Q: The target is a nuclear transport factor 2 family protein from Bacillaceae: MKWKTTLGILFTSVFLLAACGNNDKADKSTPKTTEKQTETATSNNTVKTDKPSLKEVKNIPADEKKALLAVTNQYIKAFNEKNLDAYMATISKNPSSFKYEEEKAYTKKVFETMNIIMKPLKIAVIGYKTGNANVYLELKTIVTEKGEHAVRTTRQINTYQKEDGNWKLTSIMAMETK

The starting minibinder is: MASIDALVEKVEKAYERSGSEELAKVLRDLKTAKMWMENFFLEYKPEAAEEFERLRSIYTNEEAKELIDEILEYIRSA

This is the structural model for those sequences.
Amino acid sequence: MKWKTTLGILFTSVFLLAACGNNDKADKSTPKTTEKQTETATSNNTVKTDKPSLKEVKNIPADEKKALLAVTNQYIKAFNEKNLDAYMATISKNPSSFKYEEEKAYTKKVFETMNIIMKPLKIAVIGYKTGNANVYLELKTIVTEKGEHAVRTTRQINTYQKEDGNWKLTSIMAMETK
Amino acid sequence: MASIDALVEKVEKAYERSGSEELAKVLRDLKTAKMWMENFFLEYKPEAAEEFERLRSIYTNEEAKELIDEILEYIRSA
């Protein structure tokens, strides 16, 4: 597997947009598609509040919720600090959707070659079973290159598995927001 | 209807042949969706389907789009 292929999965499109050198919004006149959809959705807020897949669970023990929020915040903090050891400490030794050593090598490369800050906009525990949990994140992701900023809002679902009494990240589904 | 394990293998082989970044993302998301279903987090099937639909709408690799169609069929029927 080539490192460029793995790196491109996360932020290649943001990187290319930042290199364009155009900081103005060129789409001020493209509200038709967004406005048409937004106006319909805005007048009917029940659709947004009824999306069950993103609804915070109600019957999670308070100490488990606290622990899941803590490991999620540590994951973000370690990433922002480019602290590879602290970042990998939040990761399962046997992850479900990736290999531990591949994630370590990829993340090391990202820390060495990119300047990325993730600011949490929303963190919610959306799934909980004994030993398994899902945390939904909305993140403002800021990529800085040579004084230029590229900003994206990303959504992701972090899946944790409990290992020796500690929640460890075992899978991520990362999705860009429009 | 192929099993989810057969779909994972099919996407994995396609990724191994081409090294496509699009197929790598599809593979990672499919393994996440598989893990959700195996752990009975079935309420996230619509979210997984939405992500695969979005990838299909922006992706240019024809094999990736065909595999996404197979994945969506599986998710919607399971």

A: All structures and binding effects here are computed estimates, untested by experiment.

Q: What happens to binding if the binder swaps Y to Q at position 15, E to T at 21 and F to E at 40?

A: Predicted binding increases greatly, making this the working design. Position 15, in helix 1, has no steady contact either way. Position 21, in helix 2, stops grazing the target's I9 and T12, and loop position 40 loosens against its K129. Binder F41 gains packing on target N134, but the contacts don't explain so large a gain.

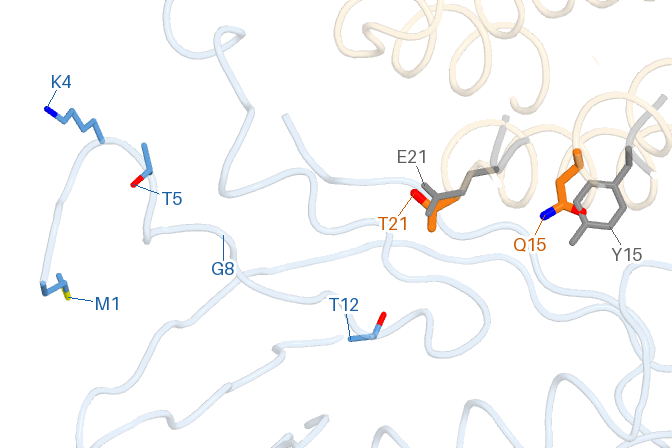
Swaps at 15 and 21 with target T5, G8 and T12, showing old side chains gray, new ones orange and target residues blue. Only one of the repeated predictions is pictured each time, with dashes for its possible hydrogen bonds; the text counts only contacts that most of the models share.

Q: Imagine D to Q at 29, T to V at 32 and M to Y at 35. How would affinity compare?

A: Predicted affinity is lower, so the working design stays. These helix 2 swaps shift the pose. Q29 still packs on the target's M173, and Y35 adds a hydrogen bond to its N132. Valine lacks threonine's hydroxyl, however, and loses the bonds to target S171 and the I172 backbone, a plausible cost.

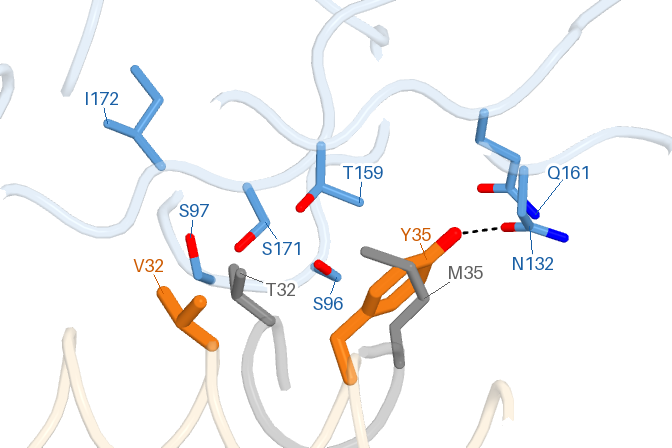
Swaps at 32 and 35 with target N132, S171 and I172.

Q: Would E to Q at 50 bind weaker or stronger?

A: Probably neither; the predictions are roughly equal, and E50 stays. This helix 3 residue only brushes the target, at K51 before and K48 after, so its charge seems to matter little.

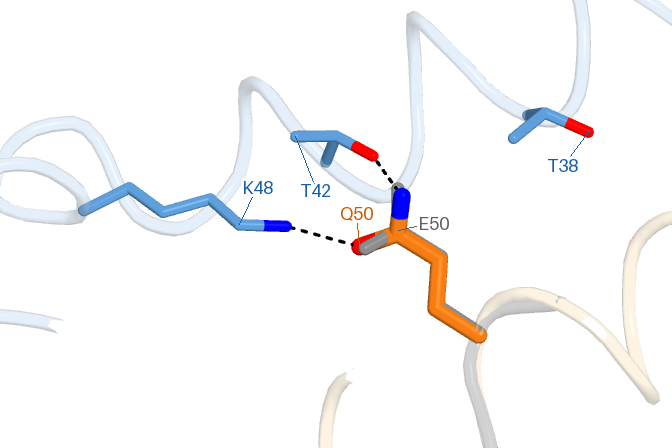
E to Q at 50 near target K48, with the old binder overlaid on the new pose.

Q: Is binding better after M to E at 35?

A: Better, the predictions say, and E35 is carried forward. Methionine packs on the target's S96 and T159. Glutamate keeps that packing and adds hydrogen bonds to target S96, T170 and S171. A carboxylate apparently suits this cluster of hydroxyls, even though binder T32 gives up its own bond to S171.

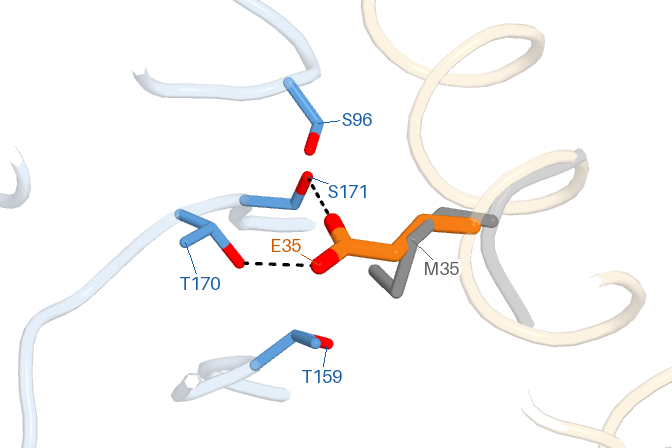
M to E at 35 with target S96, T159, T170 and S171.

Q: Which describes F to Y at 41 with Y to L at 44: a stronger binder or a weaker one?

A: A stronger binder in the predictions, so both swaps are kept. In the loop, Y41 still lies against the target's G127 and N134, and now hydrogen-bonds to its N132 side chain and backbone. In helix 3, L44 gives up tyrosine's packing and its bonds to the target's I126 and G127 backbone. The new hydroxyl at 41 may outweigh that loss, though neither swap is isolated.

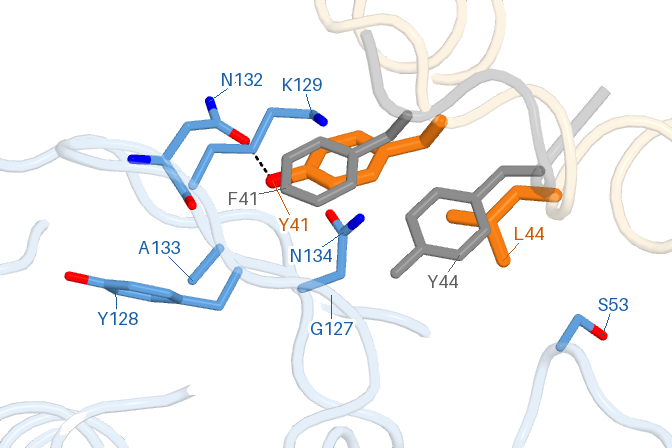
Swaps at 41 and 44 with target G127, N132 and N134.

Q: Do A to F at 33, L to Q at 44 and E to V at 47 compromise recognition?

A: No, predicted recognition improves, and all three join the working design. The pose shifts. Where leucine made only glancing contact, Q44 packs on the target's I126 and hydrogen-bonds to its N134 and S53 backbone. V47 trades glutamate's salt bridges with target K51 and R155 for packing on M175. F33, like alanine, just grazes target M173. Binder W36 also gains a bond to target N134, so the credit can't be divided.

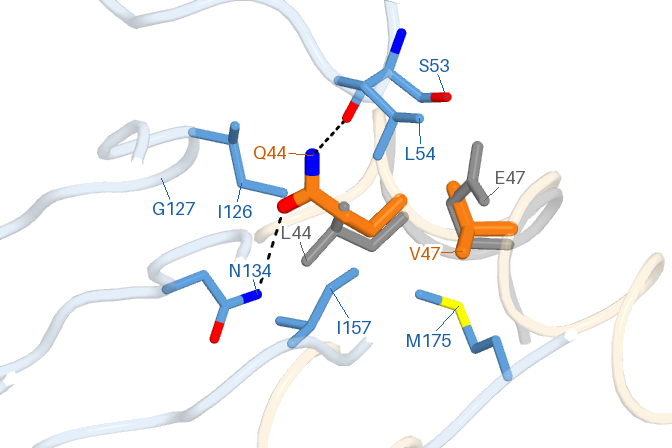
Swaps at 44 and 47 with target S53, I126, N134 and M175.

Q: What happens with R to L at 28 and Q to I at 44?

A: Predicted binding decreases sharply, and neither is kept. The binder adopts a different pose, with helix 2 position 28 moving from the target's S97 to its N134. I44 merely brushes target I157 and cannot make glutamine's hydrogen bonds, which may have helped hold the earlier placement.

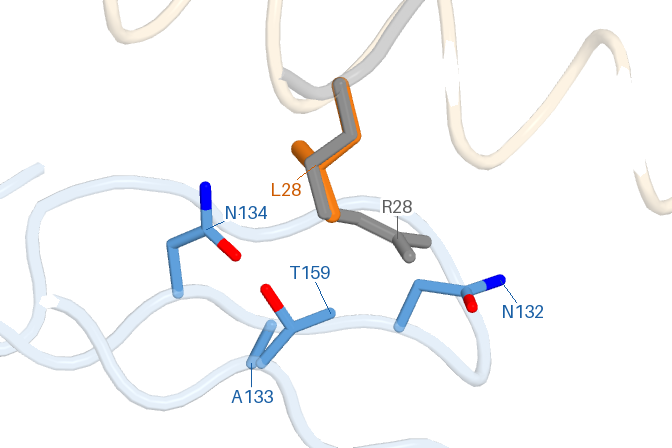
R to L at 28 near target N134, with the old binder overlaid on the new pose.

Q: How would affinity compare with only A to L at 48?

A: It is predicted to be lower, so alanine stays. Leucine, in helix 3, packs on the target's M173, which alanine hardly reaches. But the pose shifts, and binder T32 loses its bonds to target S97 and the I172 backbone. The added bulk seems to displace more useful contacts.

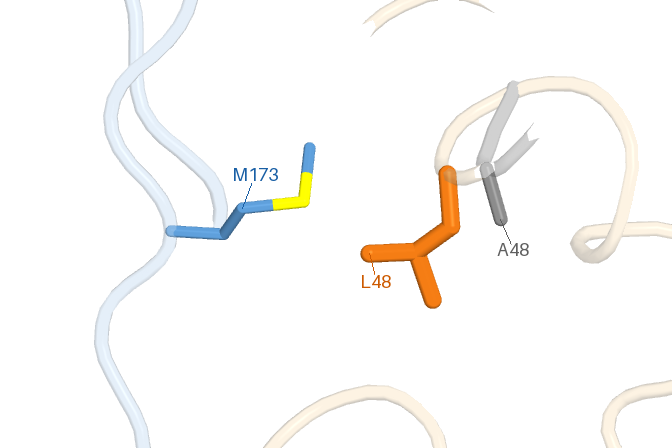
A to L at 48 beside target M173.

Q: Would Y to F at 41, A to S at 48 and R to K at 54 bind weaker or stronger?

A: Much weaker, the predictions suggest, so all are dropped. No reliable pose emerges, leaving the new contacts unknown. Phenylalanine lacks the hydroxyl with which Y41 can bond to the target's N132 and A133, and R54 packed on its E176, but the cause is unresolved.

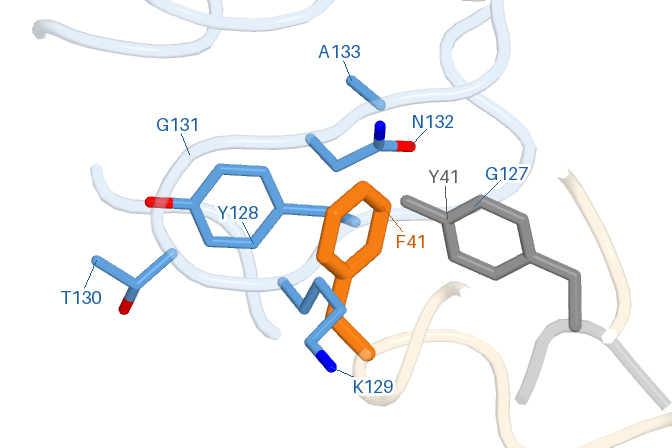
Y to F at 41 near target N132 and A133, overlaid on the earlier pose.

Q: Is binding better after D to E at 29, E to I at 35 and E to S at 51?

A: No, it is predicted to be far worse, and the working design stands. The placement is too uncertain to read. Isoleucine cannot reproduce E35's hydrogen bonds, which may matter most, though the other swaps also alter residues that packed on the target's M173.

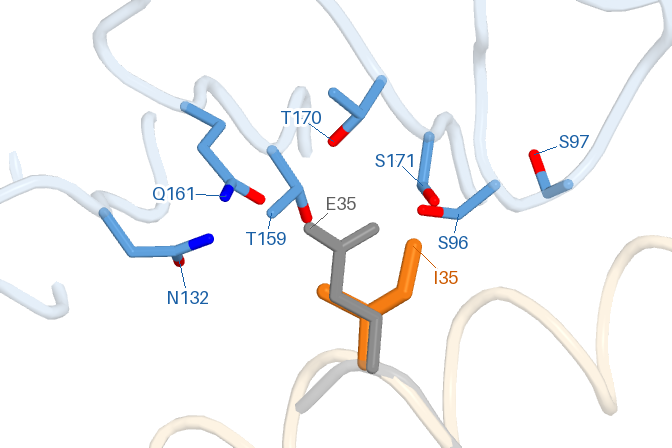
E to I at 35 near target S96, T170 and S171, overlaid on the earlier pose.

Q: Is the variant with K to M at 25, E to R at 35 and E to L at 51 a stronger binder or a weaker one?

A: A far weaker one by prediction, and it is discarded. The pose shifts, and R35 only skims the target's S96 and S171, suggesting that a long, positive side chain suits them poorly. M25, in helix 2, loses lysine's bond to the target's A174 backbone. L51, in helix 3, still packs on target M173 and M175.

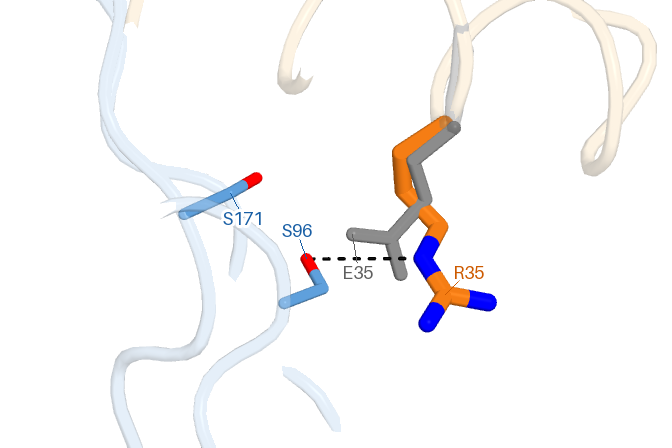
E to R at 35 near target S96 and S171, with the old binder overlaid on the new pose.

Q: Do E to Q at 43, Q to L at 44 and A to V at 48 compromise recognition?

A: Yes, predicted recognition suffers, so none is kept. Positions 43 and 48 hardly touch the target before or after. Leucine at 44 forfeits the bonds to its S53 and N134 as the pose shifts, supporting the idea that glutamine's amide is useful there.

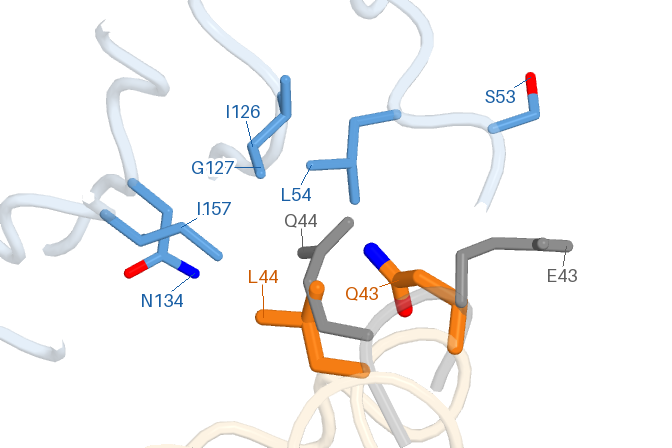
Swaps at 43 and 44 with target S53, I126 and N134.

Q: What happens with E to D at 35 and Y to F at 41?

A: Predicted binding decreases, and both are dropped. In a shifted pose, the shorter aspartate still bonds to the target's S96 and S171 but misses N132 and T170. F41 keeps its packing without tyrosine's hydrogen bonds. Reach at 35, the hydroxyl at 41, or both seem to count.

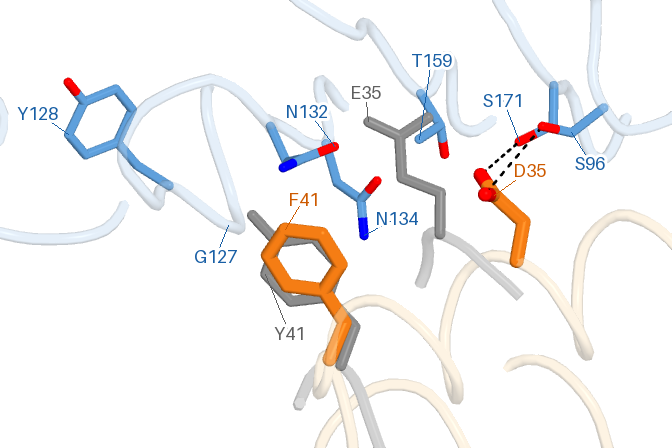
Swaps at 35 and 41 with target S96, N132 and S171.

Q: Imagine Y to L at 41, E to Q at 43 and E to Y at 51. How would affinity compare?

A: Computed affinity is lower, leaving the working design unchanged. The pose shifts, and Y51 adds a bond to the target's A174 backbone, while Q43 stays peripheral. L41 loses tyrosine's hydrogen bonds and its packing on target N134, which probably outweighs that gain.

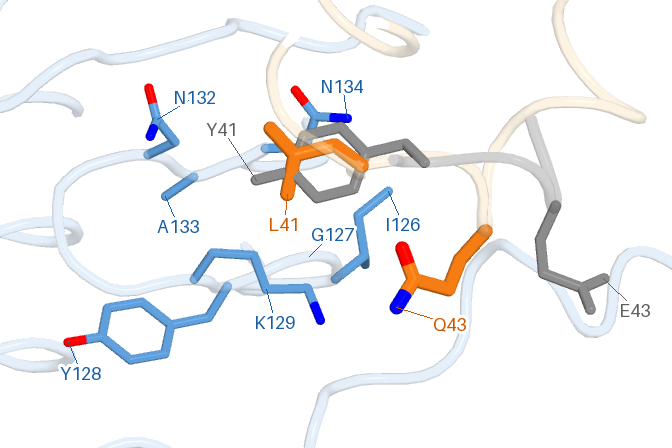
Swaps at 41 and 43 with target N132, A133 and N134.

Q: Would K to N at 25, N to D at 39 and E to I at 51 bind weaker or stronger?

A: Far weaker in the predictions, so none is adopted. Previously K25 bonded to the target's A174 backbone, N39 in helix 2 packed on its K129 and N132, and E51 lay on its methionines. With no trustworthy new pose, contacts can't explain the drop.

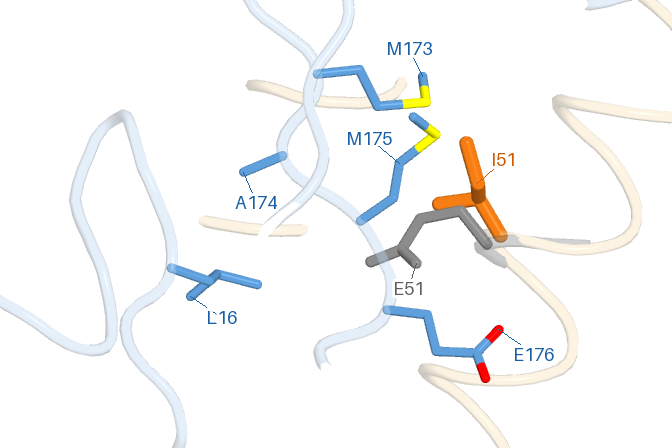
E to I at 51 near target M173 and M175, overlaid on the earlier pose.

Q: Is binding better after R to N at 28 and E to K at 50?

A: Not better; predicted binding is about unchanged, and the working design stays. As the pose shifts, N28 gains bonds to the target's S97 and I172 backbone, while K50 replaces a salt bridge to target K51 with like charges close together. The effects may cancel, or both may be small.

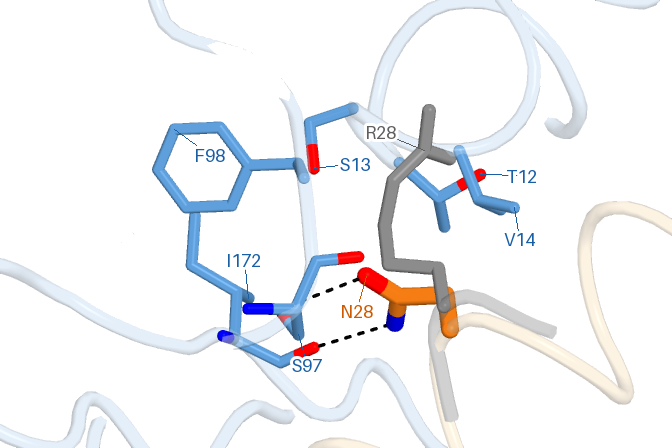
R to N at 28 with target S97 and I172.

Q: Does W to M at 36 with E to S at 51 give a stronger binder or a weaker one?

A: A much weaker one, as modelled, and both are rejected. The pose shifts, but S51 retains glutamate's packing partners. M36, in helix 2, still packs on the target's I157 and M173, yet loses tryptophan's hydrogen bonds to N134 and T159. That points toward the missing indole ring, without isolating it.

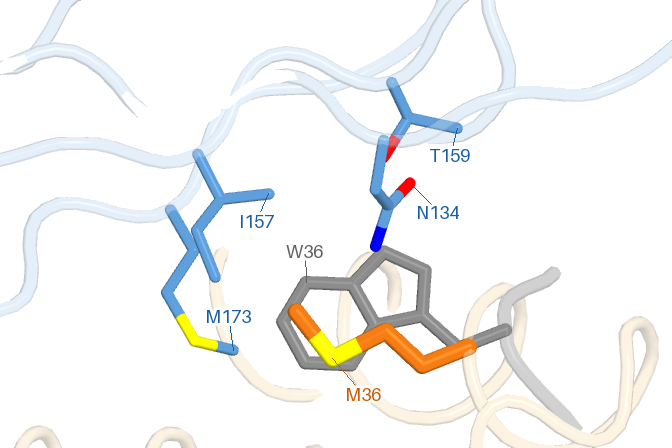
W to M at 36 with target N134, I157, T159 and M173.

Q: Do T to D at 32, E to Q at 35 and N to D at 39 compromise recognition?

A: Yes, severely in the predictions, so none is carried forward. No dependable pose is found. Aspartate puts a charge where T32 fitted against the target's S171, I172 and M173, and glutamine removes E35's charge. Any of the three could be responsible.

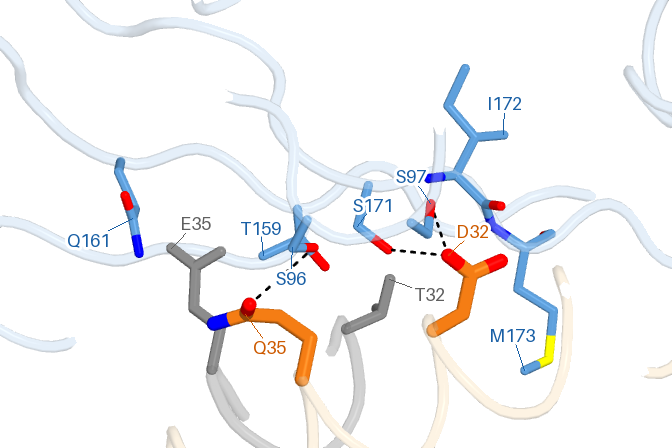
Swaps at 32 and 35 with target S96, S171, I172 and M173.

Q: Which design is best overall?

A: The working design, with Q15, T21, F33, E35, E40, Y41, Q44 and V47. It has a confidently modelled interface and is predicted to bind far better than the start: MASIDALVEKVEKAQERSGSTELAKVLRDLKTFKEWMENEYLEQKPVAAEEFERLRSIYTNEEAKELIDEILEYIRSA

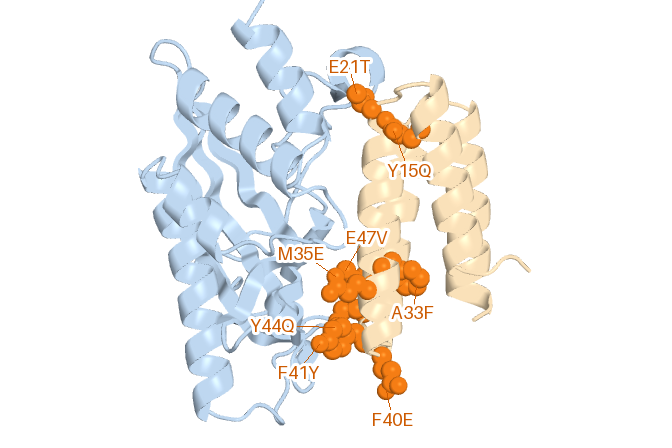
The final complex, with the target pale blue, the binder pale orange and changed side chains as orange spheres.

Q: What does this target want from a binder?

A: The predictions favor side chains that both pack and hydrogen-bond against its strands. The clearest case is glutamate at binder position 35, reaching target S96, N132, T170 and S171. Evidence from combined swaps also favors threonine at 32 against the target's I172 backbone, tryptophan at 36 by its N134 and T159, tyrosine at 41 by its N132, and glutamine at 44 between its S53 and N134. Binder D29, V47 and E51 add packing on target M173 and M175, while the charge at 50 seems to matter little.

The predictions argue against leucine's bulk at 48 and, less directly, against shortening or removing the acid at 35 or stripping the hydrogen-bonding groups from 32, 36, 41 and 44.